The target is an ACT domain-containing protein from Archaea.

Target sequence: MCGMETLTVIAPDKIGLLLEVTTVLGKEKINIESISLEVVGNKAIIRLILEKGAVKKAKSLLEKAGFQVVASDTLVIKLNDKPGELAKVAKILAESKVSIESVHVIDKQNGKTLDAIKVDDAKKAEKLLREYL

Starting minibinder sequence: GRRRRLFKRYVEEMKEAVRSIDLEGVVEAFLRIERLYRRHRREADEEERRAYKLAVQVAAQFQAAAYSDDPERVAEKYREVLRLLEV

Computed backbone of the complex, before any changes:
Amino acid sequence: MCGMETLTVIAPDKIGLLLEVTTVLGKEKINIESISLEVVGNKAIIRLILEKGAVKKAKSLLEKAGFQVVASDTLVIKLNDKPGELAKVAKILAESKVSIESVHVIDKQNGKTLDAIKVDDAKKAEKLLREYL
Amino acid sequence: GRRRRLFKRYVEEMKEAVRSIDLEGVVEAFLRIERLYRRHRREADEEERRAYKLAVQVAAQFQAAAYSDDPERVAEKYREVLRLLEV
């Protein structure tokens, strides 16, 4: 049975970026169940909810069009740019036995950071960190 | 303020374009909303942020419907877009 999955795109923020992404997918008849766009610093995060069967094709089309599609083992989260905020995330994951394999800051602006976190259980991490997405 | 009135005006323009099935009008209204939002992003209040998020969803769903060649899926997306605008 068809399920829904999230596909996350990171791109430099610019006027019309959303429409570029939806055009790439729309021309190939990929249905977009839901879409969001958020901006941190100079980067836009576009989260697409697609039917599971469309994810592989959507990823390929977006990468061919030059977009960065976030790896399935990686979460992109928003944090307040304050001491201890990443430690709070690490504690949440550790309490549920999810290991962080790597972390890097993608961008920051106005007291917020955008962080990429590679983990050993992305689906579990996604549930645990929903408020940070 | 003046900015809030412009947001409301552009949202109404987007609604009108959706009702009249005017793809170019939806795109134009969305781009106006996007430009206004970006110019004042740091100053945006919660109502403006909510309006922008709604506009993102409407533009995306309407454009996805415009590329579909399945009449039932197109009709479903138009109904969904109209429901989003009533929120």
């Amino acid at each position: 049975m068809c399920g829904m999955e999230t596909l996350t795109v990171i791109a430099p923020d610019k006027i019309g970026l959303l429409l570029e992404v939806t055009t790439v997918l729309g021309k190939e008849k990929i249905n977009i169940e839901s879409i969001s766009l958020e901006v941190v610093g100079n980067k836009a995060i576009i989260r697409l909810i697609l039917e599971k069967g469309a994810v592989k094709k959507a990823k390929s089309l977006l990468e061919k069009a030059g977009f960065q599609v976030v790896a399935s083992d990686t979460l992109v989260i928003k944090l307040n740019d304050k001491p201890g905020e990443l430690a709070k995330v690490a504690k949440i994951l550790a309490e549920s036995k999810v290991s962080i394999e790597s972390v890097h800051v993608i961008d920051k602006q106005n007291g917020k950071t955008l962080d990429a976190i590679k983990v050993d259980d992305a689906k579990k991490a996604e549930k645990l960190l929903r408020e940070y997405l | 303020g003046r900015r809030r009135r412009l947001f409301k005006r552009y949202v109404e323009e987007m609604k009108e374009a959706v009702r009249s099935i005017d793809l170019e009008g939806v795109v134009e209204a969305f781009l106006r909303i996007e430009r206004l939002y970006r110019r004042h992003r740091r100053e945006a209040d919660e109502e403006e942020r909510r309006a922008y998020k709604l506009a993102v969803q409407v533009a995306a769903q309407f454009q996805a419907a415009a590329y579909s060649d399945d009449p039932e899926r197109v009709a479903e997306k138009y109904r969904e877009v109209l429901r989003l605008l009533e929120v």

All structures and binding outcomes described here come from computation, and none has been measured.

## Mutant 1: position 80

Q: What does E to K at position 80, in the binder's fourth helix, do?

A: Predicted binding is improved. E80 only grazes target E33, whereas K80 hydrogen bonds to its backbone. Replacing a negative charge with a positive one beside an acidic residue probably helps. Elsewhere, binder Q63 gains a hydrogen bond to target T22, and binder R41 loses its salt bridge with target D13. This mutant becomes the parent sequence, the base for further mutations.

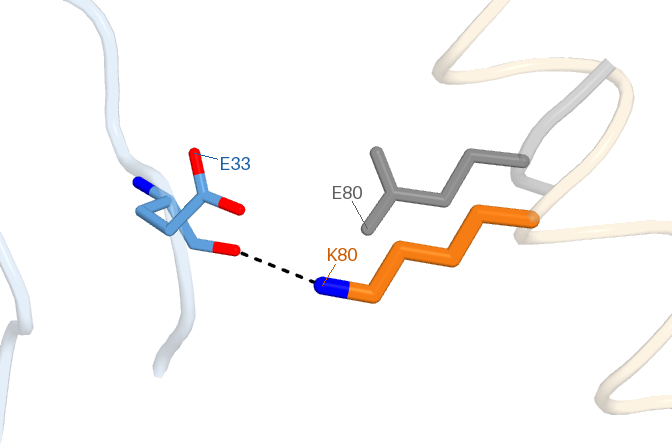
E to K at position 80 beside target E33, with the old side chain gray, the new one orange and the target blue. These views use one predicted model apiece and draw its polar contacts as dashes; only those that persist from model to model count as bonds in the text.

## Mutant 2: position 73

Q: How does R to E at position 73, in the same helix, fare?

A: The mutant is predicted to bind far more weakly. Binder R73 rests against target N31 and forms a salt bridge with target E51. E73 hardly reaches N31 and may repel E51. A new salt bridge from binder K80 to target E33 does not compensate, so R73 stays.

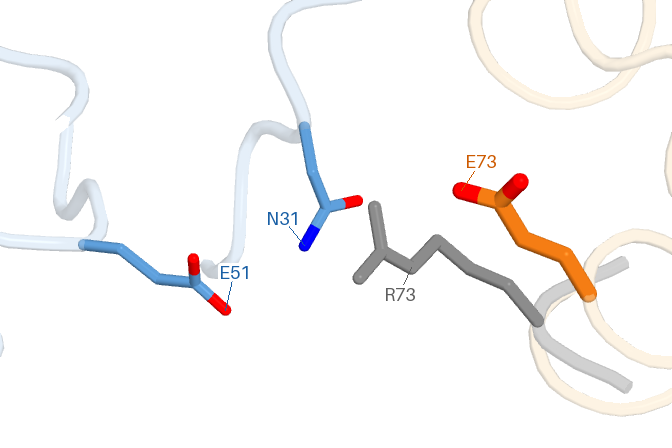
R to E at position 73, with target N31 and E51.

## Mutant 3: position 60

Q: What follows from A to R at position 60, in the binder's third helix?

A: The predicted effect is strongly negative. Binder A60 sits against target I35, and with arginine there the complex cannot be modelled with confidence. A long, charged side chain probably does not fit this close, nonpolar contact. The parent sequence keeps A60.

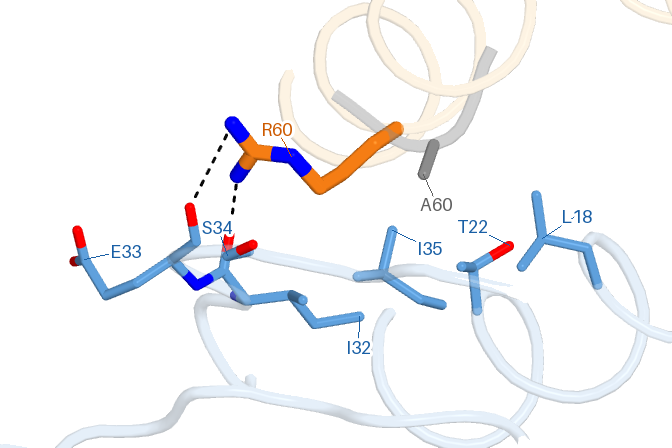
A to R at position 60, with target residues including L18, T22 and I35.

## Mutant 4: positions 34 and 57

Q: What happens with E to Y at position 34, in the second helix, plus Q to W at position 57, in the third?

A: Predicted binding is greatly reduced. In the parent sequence, binder E34 lies against target I15 and hydrogen bonds to the backbone of target G16, while binder Q57 bonds to the backbone of target I35. The mutant yields no reliable arrangement. Either aromatic ring could be too bulky, but their effects cannot be separated. Both are dropped.

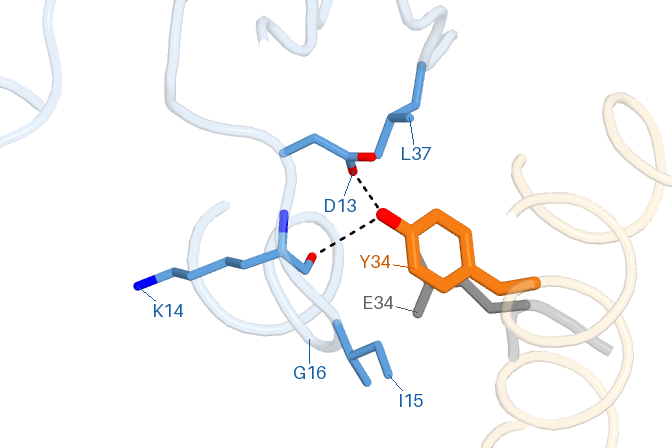
E to Y at position 34, with target residues including I15 and G16.

## Mutant 5: positions 30 and 67

Q: And F to N at position 30, in the second helix, with Y to F at position 67, in the third?

A: This pair is predicted to bind much more weakly, and its placement on the target is uncertain. Binder F30 normally covers target L18 and L19. Binder Y67 lies across target T23, G26 and K27, with a backbone hydrogen bond to K29. Asparagine is a small, polar substitute for a ring among leucines, while phenylalanine removes only a hydroxyl, but this mutant alone cannot assign blame. Neither mutation is kept.

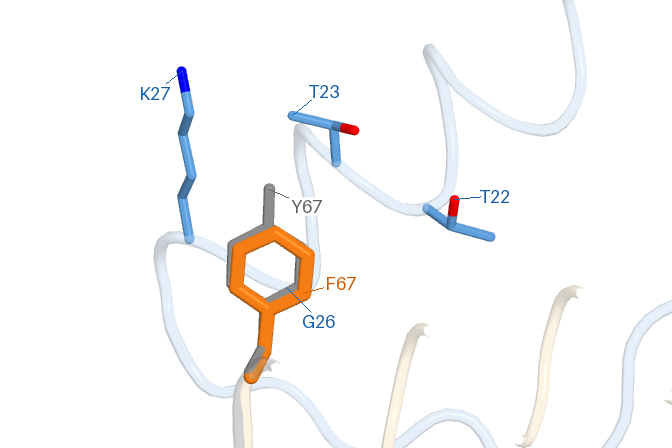
Y to F at position 67, with target T22, T23, G26 and K27.

## Mutant 6: position 77

Q: What comes of K to Y at position 77, in the fourth helix?

A: The predicted effect is negative. Binder K77 hydrogen bonds to target N31 and the backbone of target I32. Y77 still bonds to N31 and leans against it, but loses I32. Despite gains elsewhere, a rigid ring seems to suit this polar spot less than a flexible amine. K77 remains.

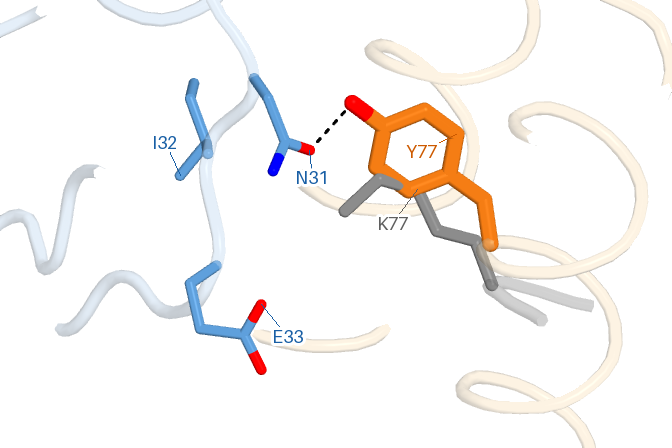
K to Y at position 77, with target N31, I32 and E33.

## Mutant 7: position 69

Q: How does the binder respond to D to H at position 69, in a loop?

A: It is predicted to bind more weakly. Binder D69 forms a salt bridge with target K29, which the largely neutral H69 only brushes. The binder's Y67 and R73 also lose their bonds to target K29 and E51, respectively, suggesting that the charge pair steadies its surroundings. D69 is retained.

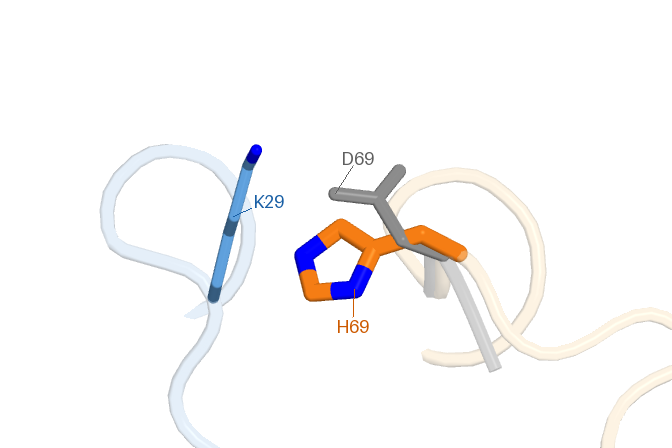
D to H at position 69, with target K29.

## Mutant 8: position 57

Q: What is the effect of Q to N at position 57?

A: Predicted binding is sharply reduced. Binder Q57 hydrogen bonds to the backbone of target I35, while N57, with the same amide but one carbon shorter, scarcely meets target S34 and I35. Reach may matter here, although more distant contacts also disappear, including binder Y67 against target T23. The parent sequence is unchanged.

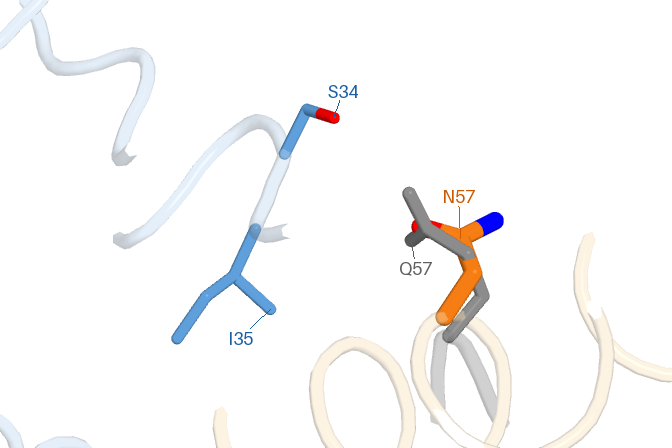
Q to N at position 57, with target S34 and I35.

## Mutant 9: position 57

Q: What about Q to K at position 57?

A: The predicted effect is strongly negative. Binder K57 loses the bond to target I35 and makes no lasting contact, although binder R41 regains its salt bridge with target D13. Length alone is apparently not enough, and a positive charge may be unwelcome here. Q57 stays.

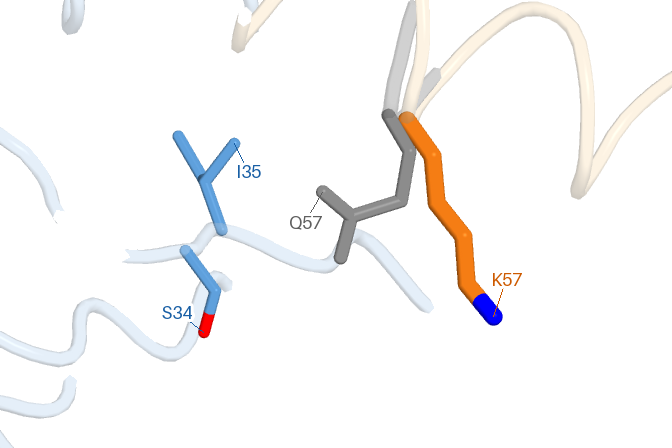
Q to K at position 57, with target S34 and I35.

## Mutant 10: position 60

Q: How does A to M at position 60 turn out?

A: The mutant is predicted to bind far more weakly. In place of binder A60's contact with target I35, there is no trustworthy model of the complex. Methionine is uncharged yet fares like arginine, which points to size as the shared problem. Alanine is kept.

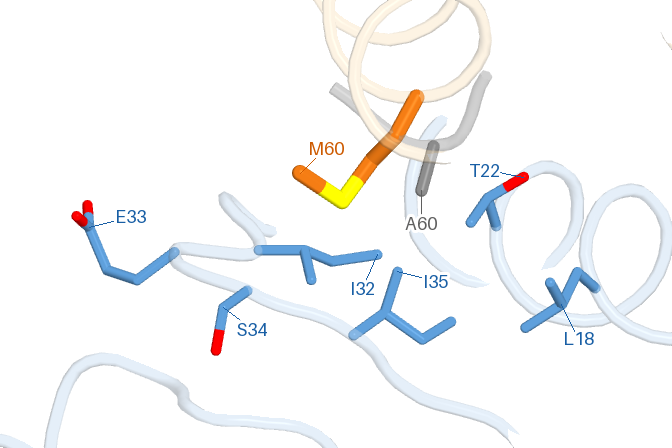
A to M at position 60, with target residues including L18, T22 and I35.

## Mutant 11: position 35

Q: What does R to Y at position 35, in the second helix, bring?

A: Predicted binding is reduced. Binder R35 and Y35 both rest on target I15, so the contacts do not explain the difference. The mutation is discarded.

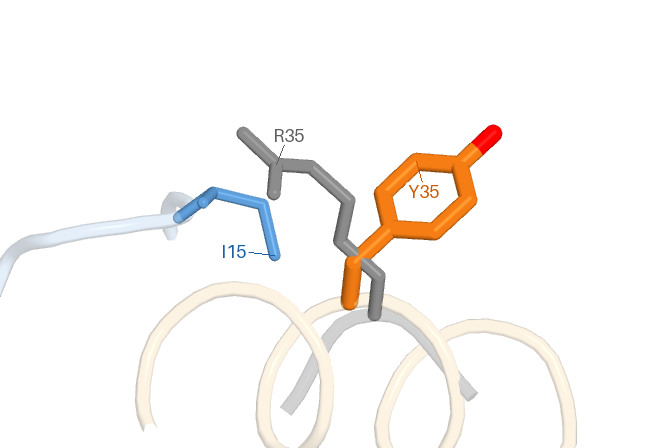
R to Y at position 35, with target I15.

## Mutant 12: position 34

Q: What happens with E to S at position 34?

A: The predicted effect is negative. Binder S34 only skims target I15 and lacks E34's hydrogen bond to the backbone of target G16. Serine is probably too short to do either job on this target loop. E34 remains.

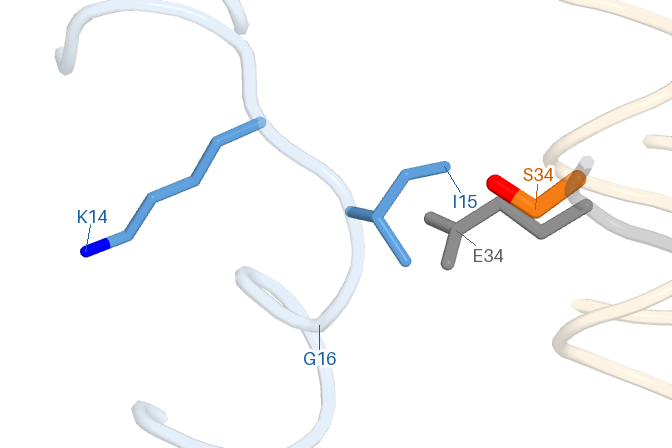
E to S at position 34, with target K14, I15 and G16.

## Mutant 13: position 57

Q: Where does Q to E at position 57 lead?

A: Predicted binding is essentially unchanged. Binder E57 loses the hydrogen bond to target I35 and has no persistent contact, so losing that bond cannot by itself explain the asparagine and lysine results. Glutamate may be tolerated because it preserves glutamine's size and shape. The parent sequence keeps Q57.

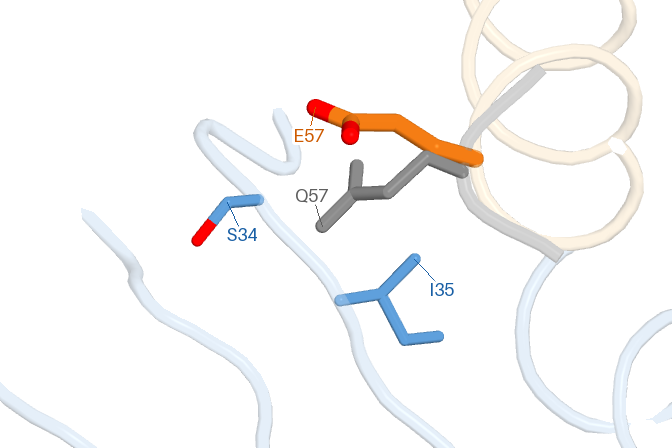
Q to E at position 57, with target S34 and I35.

## Mutant 14: position 64

Q: What results from A to L at position 64, in the third helix?

A: The mutant is predicted to bind more tightly. Binder A64 has no stable contact, whereas L64 reaches target I32 and probably fills a nonpolar gap. The binder also gains contacts from A60 to target L18 and from R42 to target N110, plus a salt bridge from K80 to target E33. L64 joins K80 in the parent sequence.

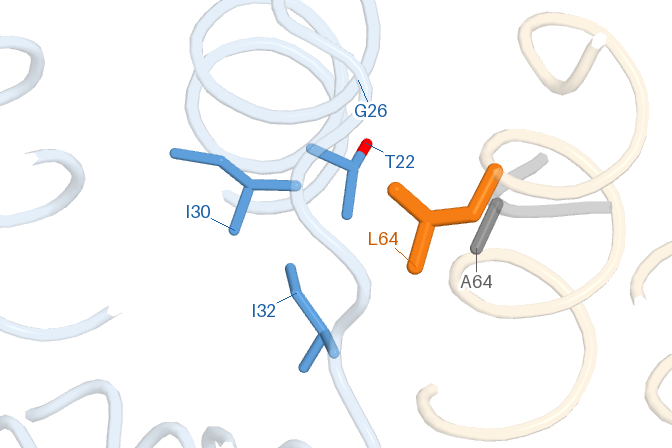
A to L at position 64, with target T22, G26, I30 and I32.

## Mutant 15: position 40

Q: What does H to F at position 40, in the second helix, do?

A: The predicted effect is about neutral. Neither side chain engages the target consistently, which probably explains the tolerance, although binder R42 loses a hydrogen bond to target N110. H40 stays.

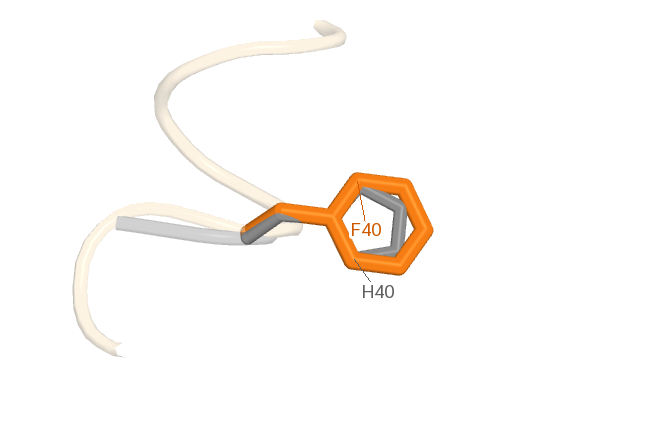
H to F at position 40, with no target residue near enough to draw.

## Mutant 16: position 59

Q: How does A to M at position 59, in the third helix, fare?

A: Predicted binding is reduced. Binder A59 just grazes target L18, while M59 presses against target L18 and L19. However, binder F30 loses target L19 and binder A60 loses target L18. Methionine seems to displace existing packing more than add to it, and is not kept.

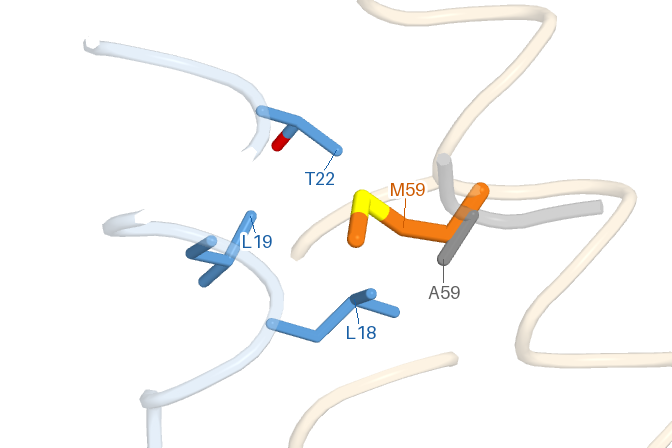
A to M at position 59, with target L18, L19 and T22.

## Mutant 17: positions 52 and 60

Q: What follows from Y to I at position 52 with A to V at position 60, both in the third helix?

A: Together they are predicted to bind much more weakly. Binder I52 loses Y52's faint contact with target L37, and binder V60 meets target T22 and I35 instead of L18. Binder F30 also loses target L18, and binder Q57 its hydrogen bond to target S34. Crowding at position 60 would fit the earlier mutants, but position 52 may contribute. Both mutations are dropped.

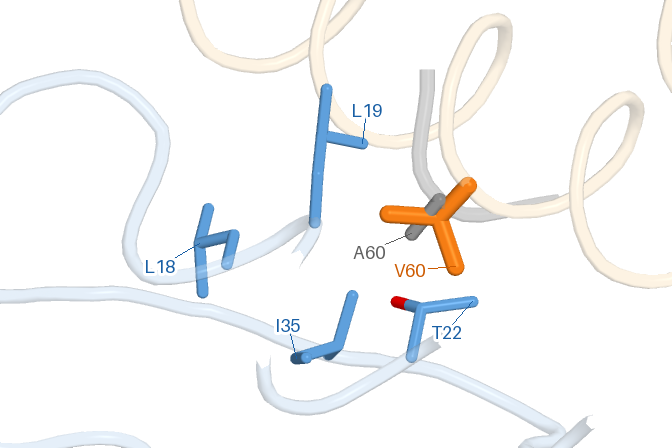
A to V at position 60, with target L18, L19, T22 and I35.

## Mutant 18: position 67

Q: What does Y to F at position 67 do by itself?

A: Predicted binding stays about the same. Binder F67 preserves the contacts with target T23, G26 and K27 and the backbone hydrogen bond to K29, so the hydroxyl looks dispensable. This implicates F to N at position 30 in mutant 5, though the parent sequence has since changed. Y67 is retained.

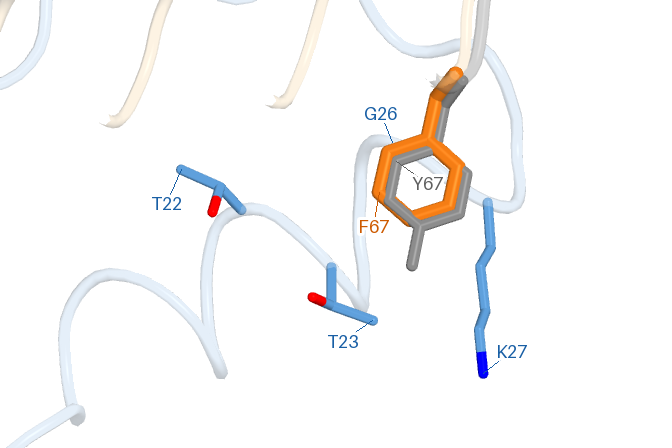
Y to F at position 67, with target T22, T23, G26 and K27.

## Mutant 19: positions 19 and 56

Q: What comes of R to L at position 19, in the first helix, with V to Q at position 56, in the third?

A: The predicted effect is positive. Binder position 19 has no lasting target contact with either residue. Binder V56 touches target L18 and S36; Q56 keeps L18, lies against target L37 and hydrogen bonds to its backbone. Around target L19, binder V27 gains a contact as binder L31 loses one. An amide pairing with a strand's backbone is a plausible benefit, but neither mutation is tested alone. Both are carried forward.

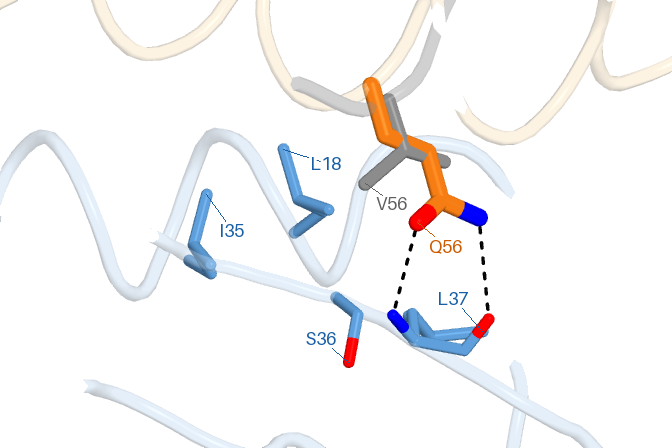
V to Q at position 56, with target L18, I35, S36 and L37.

## What the predictions favor

Mutant 19 is the best design overall, carrying L19, Q56, L64 and K80. It is predicted to bind far more tightly than the starting sequence, with a confidently modelled interface.

Final sequence: GRRRRLFKRYVEEMKEAVLSIDLEGVVEAFLRIERLYRRHRREADEEERRAYKLAQQVAAQFQLAAYSDDPERVAEKYRKVLRLLEV

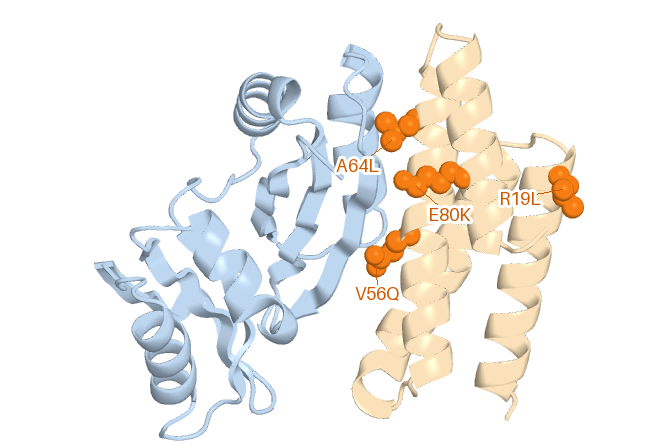
The final complex, with the target pale blue, the binder pale orange and side chains that differ from the start as orange spheres.

Against the target's helix and nearby I32, the predictions favor fitted nonpolar side chains: binder F30 on target L19, binder L64 on target T22 and I32, and an aromatic ring at binder position 67 over target T23, G26 and K27. Binder positions 59 and 60 do best as alanine.

Along the target's strand, they favor polar side chains with enough reach to bond to its backbone, as the binder's K53, Q56, Q57, Q61 and K80 do. Around the edges, they favor complementary charges, with binder K80 near target E33, binder R73 near target E51 and binder D69 near target K29. The binder's E34 and R35 are preferred beside target I15, and its K77 beside target N31.

In the binder, the predictions argue against bulk at 59 or 60, asparagine or lysine at 57, serine at 34, tyrosine at 35 or 77, loss of the native charge at 69 or 73, and probably a small polar residue at 30.